The target is Periphilin-1 from Cypriniformes, possibly a single domain of the full protein. Its binding site is a long, mostly helical surface that mixes hydrophobic and charged side chains. The binder is a 71-residue minibinder that meets it with two helices and the loop between them.

Target sequence: MSPTDVRLFQLYKQDCETLGMVVKMLVSKDPTLEQKLLTALKKNLVDIRGKCLENLSQFISEVNALLKPDKPNHNP

Starting binder: MKEIIEKKANKLLEQIKKIYEKQIEQIEKIVKEKDFDEDTKEAVKDFKKKFKGSFKEKKKLLEEIVEELFS

All structures and binding outcomes here come from computation, and none has been measured. Each mutant carries replacements in the binder and is compared with the parent, the best design so far.

True or false: I27V/E57D binds about as well as the parent? False; it is predicted to bind worse. Both replacements shorten a side chain. In binder helix 1, Ile27 rests against target Leu26, which valine only grazes. In helix 2, Glu57 lies against target Leu11, which aspartate hardly reaches. Lost reach at either position could explain the drop.

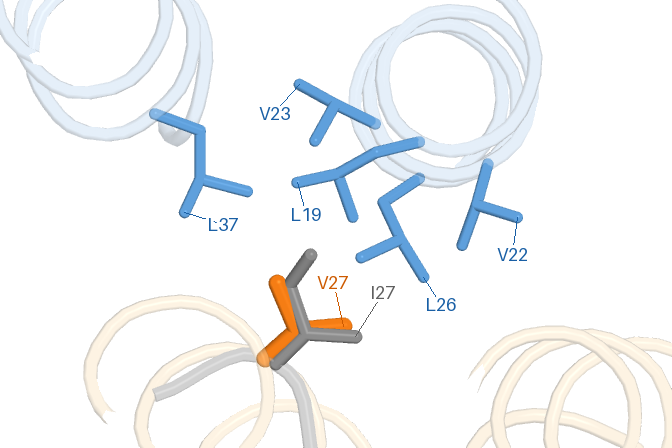
I27V beside target Val22, Leu26 and Leu37, with the old side chain gray, the new one orange and target residues blue. Here and below, any dashes link polar atoms that lie close in one sampled model; the text counts only contacts that most of the models share.

How would you describe the impact of K58A/E68K? Negative, the prediction says. In binder helix 2, Lys58 lies along target Leu8, Leu11 and Tyr12 and forms a salt bridge with Asp15, using both its hydrocarbon stem and its charged tip. Alanine keeps only the Tyr12 contact. Binder position 68 also loses its hydrogen bond to target Thr4, so the blame may be shared.

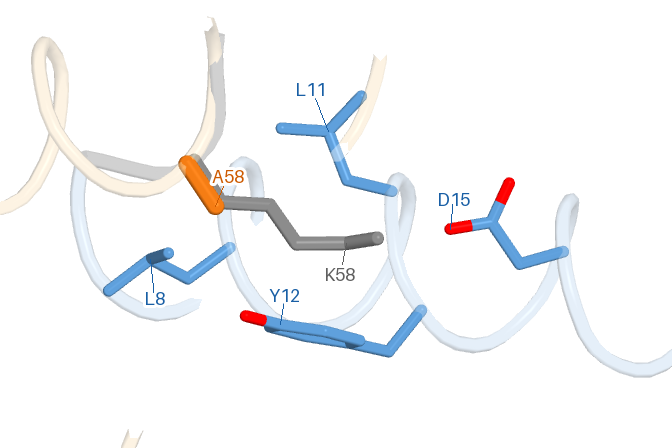
K58A with target Leu8, Leu11, Tyr12 and Asp15.

Is I5S/L13V an upgrade? More of a sidegrade in predicted binding, so the parent stays. In binder helix 1, Ser5 keeps isoleucine's contact with target Phe59 but loses Val63, and Val13 draws back from target Tyr12. Binder Phe70 picks up Val63, which may compensate.

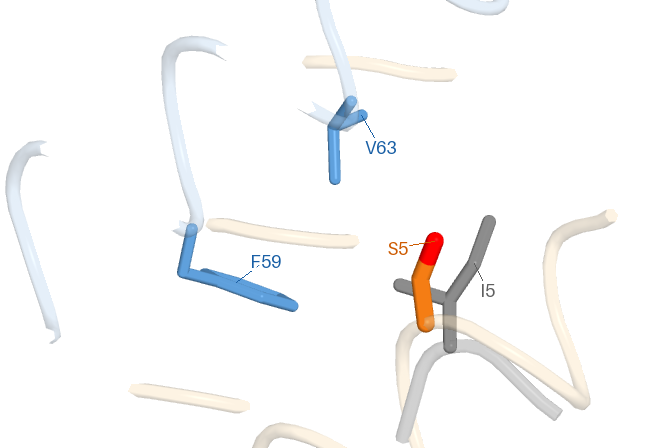
I5S with target Phe59 and Val63.

Does Y20E/K58A bind more tightly or more loosely than the parent? Far more loosely, by prediction. Binder Tyr20, in helix 1, sits among target Tyr12, Asp15, Leu19 and Ile48 and hydrogen-bonds to the Tyr12 backbone. The mutant cannot be placed reliably, so its contacts are unknown. Plausibly, it is costly to trade a ring for an acid near target Asp15 while removing that residue's lysine partner.

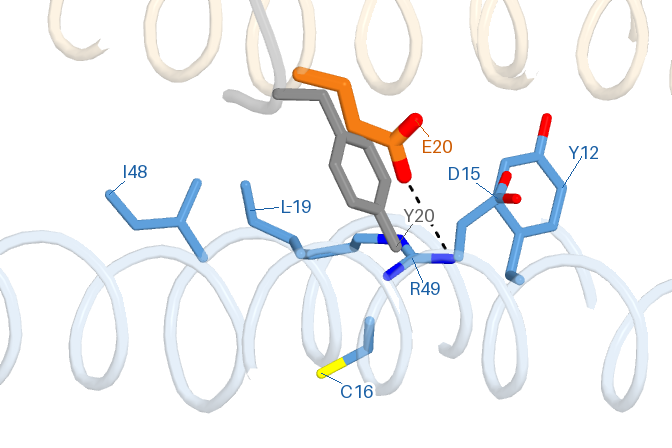
Y20E with target Tyr12, Asp15, Leu19 and Ile48.

Can you order K34A/L69V without worrying about losing binding? As far as predictions go, yes: binding should hold steady, and the parent stays. In binder helix 1, Ala34 gives up lysine's salt bridge to target Asp30, suggesting that the bridge is dispensable. In helix 2, Val69 keeps leucine's contact with target Val63 and exchanges Asn64 for Leu67.

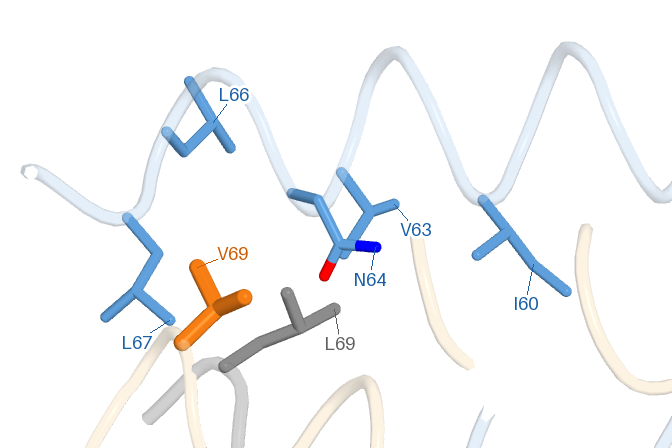
L69V with target Val63, Asn64 and Leu67.

Does binding survive F47M/L69K intact? Yes, it is predicted to improve, and this mutant becomes the parent. In binder helix 2, flexible Met47 covers target Thr18, Leu19 and Val22, as phenylalanine does. Binder Lys69 retains target Val63 and Asn64, reaches Leu67 and adds a hydrogen bond to Asn64, which leucine's side chain cannot offer. Binder Leu62 also gains target Leu56 and Phe59. Either replacement could be responsible.

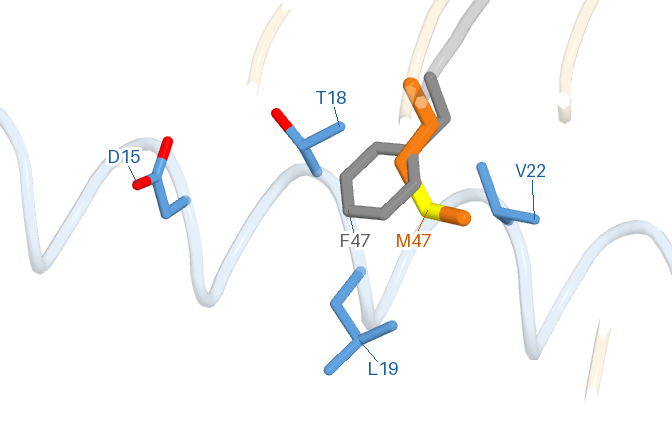
F47M with target Thr18, Leu19 and Val22.

True or false: Q26I/K58A and the parent bind about equally? False; the mutant's computed binding is far worse. Binder position 26, in helix 1, shifts from target Leu37 to Ala40 and Leu41. Binder Ala58 loses the bridge to target Asp15 and only brushes Leu8 and Leu11. Every mutant containing K58A fares worse, which implicates the lysine, although it is never replaced alone.

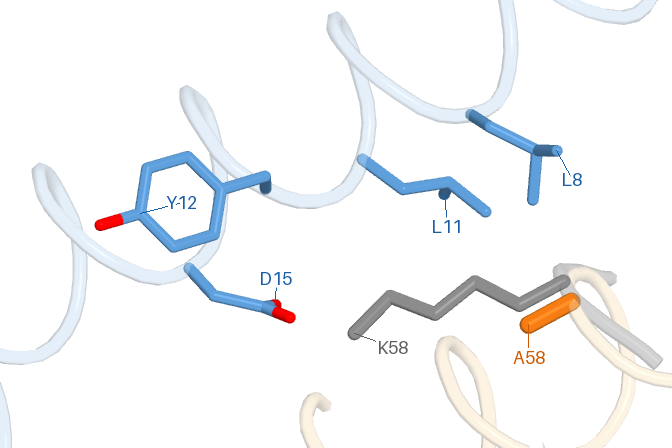
K58A beside target Leu8, Leu11, Tyr12 and Asp15.

What impact does L12V/Q23M have on binding? A negative one is expected. In binder helix 1, shortening Leu12 to valine loses target Asn55 and Phe59, though it gains Cys52. Binder Met23 keeps glutamine's neighbours but not its hydrogen bond to target Asn44. Binder Leu62 and Val66 also leave target Phe59, so looser packing and the missing polar bond may both matter.

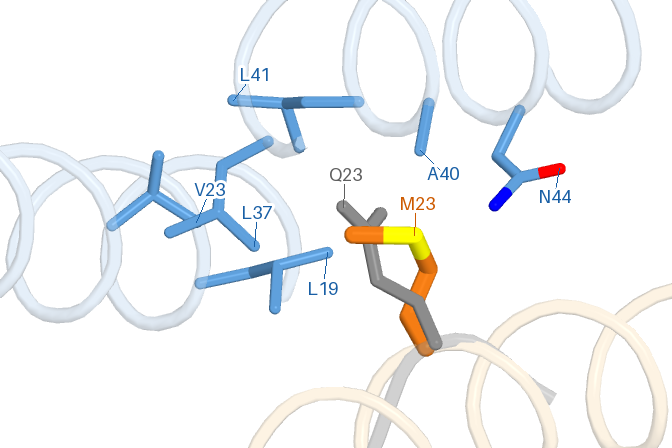
Q23M with target Leu19, Ala40, Leu41 and Asn44.

Is L12Y/Q26H an upgrade? No, a predicted downgrade. Binder Tyr12 meets target Asn55, Leu56 and Phe59, just as leucine does, while binder position 26 moves from target Leu37 to Lys36. Binder Leu62 and Val66 again lose Phe59, hinting that leucine at position 12 suits the surrounding packing better than either a smaller or a larger residue.

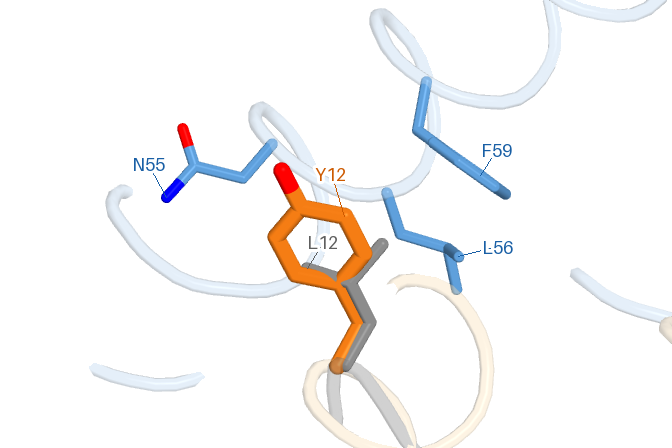
L12Y with target Asn55, Leu56 and Phe59.

Does I19K/I65K hold the target more tightly or more loosely? More tightly, as modelled, and it becomes the parent. In binder helix 1, Ile19 touches target Asn44 and Ile48; lysine stays against Ile48 and adds a salt bridge to Asp47 and a backbone hydrogen bond with Asn44. In helix 2, Lys65 keeps isoleucine's contact with target Ile60, pairs with Asp5 and hydrogen-bonds to Asn64. Both sites have an acid beside a hydrophobic patch, which probably suits lysine's long stem and positive tip.

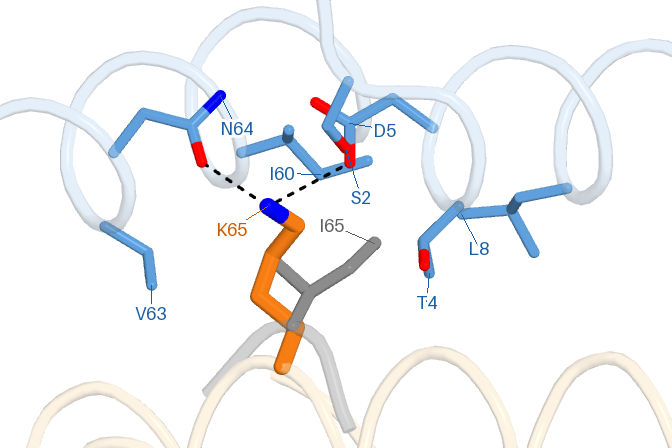
I65K with target Asp5, Ile60, Val63 and Asn64.

Can you order K34R/A43G without fear for binding? No, binding is predicted to drop. Binder Arg34 reproduces lysine's contacts with target Asp30 and Leu33. In binder helix 2, Gly43 lacks the methyl group that alanine sets against target Met25. Glycine also tends to destabilize helices, making it the likelier cause.

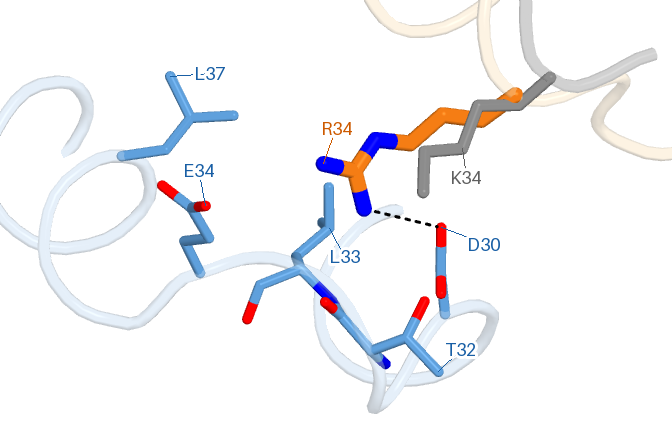
K34R with target Asp30 and Leu33.

Does binding come through K34N/M47N intact? No, it weakens sharply in the prediction. Binder Asn34 loses the bridge to target Asp30, a loss tolerated earlier. Binder Asn47 keeps target Val22 but lets go of Thr18 and Leu19. A short polar side chain probably serves this largely hydrophobic patch less well than methionine or phenylalanine.

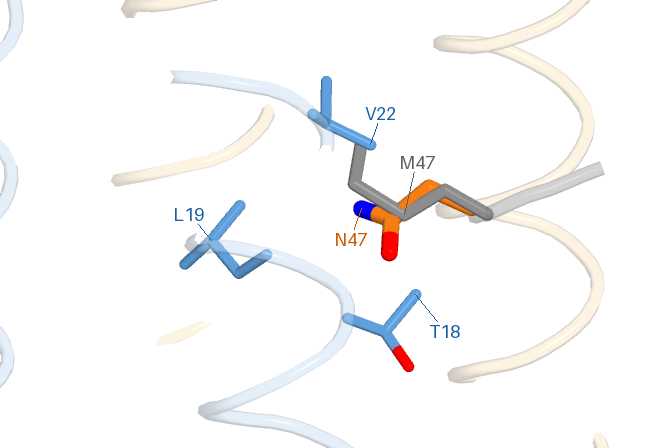
M47N with target Thr18, Leu19 and Val22.

True or false: I27L/S54R binds about as well as the parent? False; it is predicted to bind better, and becomes the parent. Binder Leu27 extends beyond target Leu26 to Val23 and Leu37. In binder helix 2, Ser54 offers just a hydrogen bond to target Asp15, whereas arginine forms a salt bridge there, hydrogen-bonds to Gln14 and Thr18, and lies along Leu11. Better reach at both positions may contribute.

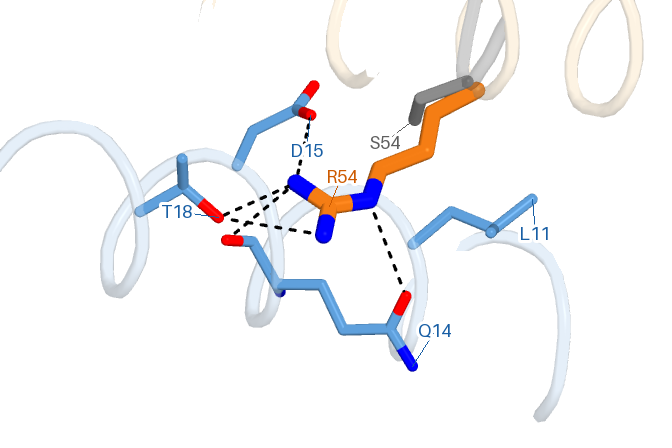
S54R with target Leu11, Gln14, Asp15 and Thr18.

How would you describe the effect of K19D/K34Y? Negative, by computation. Binder Asp19 finds a salt bridge with target Lys51 but surrenders lysine's bonds to Asp47 and Asn44 and its contact with Cys52. Binder Tyr34 keeps target Leu33 and loses Asp30. The new charge pair apparently does not repay these losses.

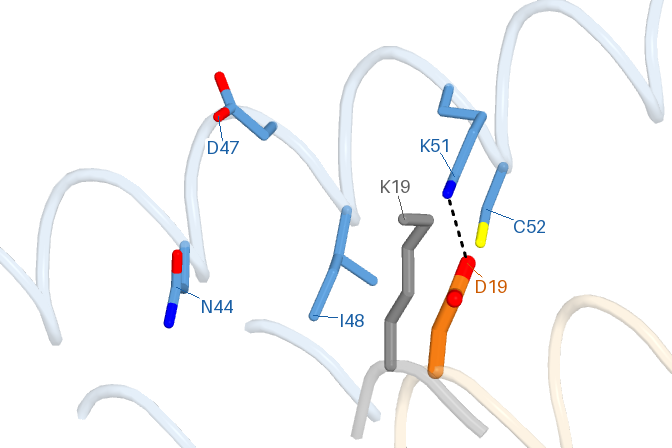
K19D with target Asn44, Asp47, Ile48 and Lys51.

Is L13A/F70Y an upgrade? No, a large predicted downgrade. Binder Leu13 nestles against target Tyr12 and Leu56, while alanine only skims Tyr12. In binder helix 2, Tyr70 preserves phenylalanine's contact with target Leu66. Lost bulk at position 13 is the more visible explanation: valine is tolerated there in an earlier parent, but alanine may be too small.

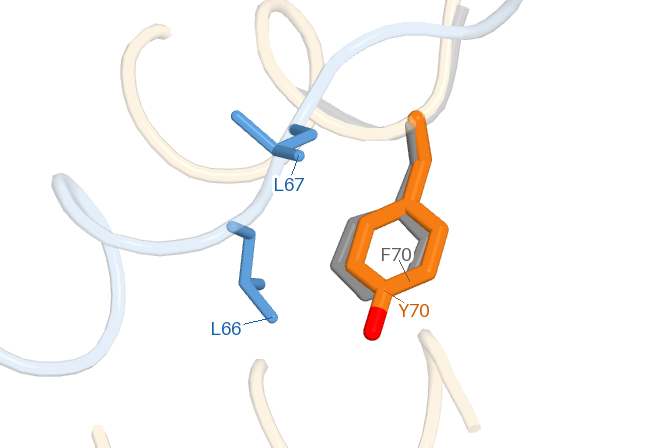
F70Y with target Leu66 and Leu67.

Does I5L/N10L bind more tightly or more loosely? Neither; its predicted binding is about the same, and the parent stays. In binder helix 1, Leu5 meets target Phe59 as isoleucine does, and position 10 has no lasting contact with the target in either form.

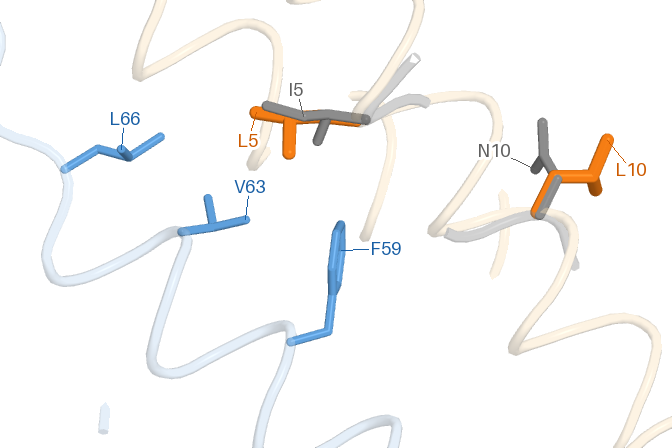
I5L/N10L with target Phe59, Val63 and Leu66.

The best design overall carries I19K/I27L/F47M/S54R/I65K/L69K. It is predicted to bind far better than the starting binder, with a confidently modelled interface.

Final binder: MKEIIEKKANKLLEQIKKKYEKQIEQLEKIVKEKDFDEDTKEAVKDMKKKFKGRFKEKKKLLEEKVEEKFS

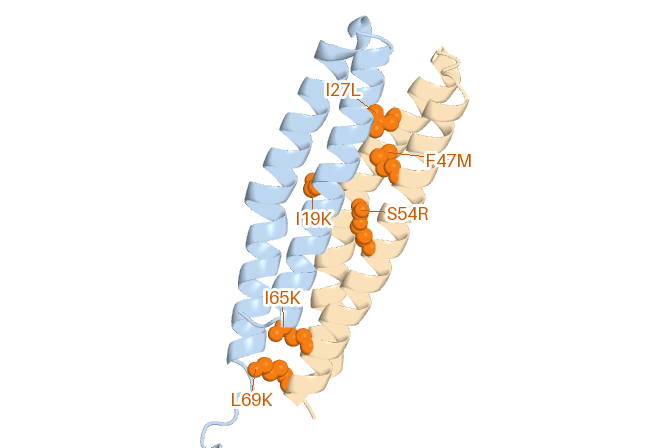
The whole final complex, with the target pale blue, the binder pale orange and side chains that differ from the start as orange spheres.

The predictions favor a well-filled hydrophobic interface accompanied by long, positively charged side chains, though paired replacements leave each position's role an inference. For packing, they favor binder Leu12 and Leu13 around target Leu56, binder Tyr20 against target Leu19 and Ile48, binder Leu27 against target Val23, Leu26 and Leu37, and binder Ala43 and Met47 along the target stretch from Thr18 to Met25. Binder Gln23 supplies a hydrogen bond to target Asn44.

For charge, they favor side chains that cross a hydrophobic patch to reach an acid or amide: binder Arg54 and Lys58 at target Asp15, binder Lys19 at target Asp47, binder Lys65 at target Asp5, and binder Lys69 at target Asn64. Binder positions 5 and 10 look tolerant, and the salt bridge from position 34 appears optional. The predictions argue against alanine at binder positions 13 and 58, acids at 19 and 20, valine or tyrosine at 12, valine at 27, glycine at 43 and a short polar side chain at 47.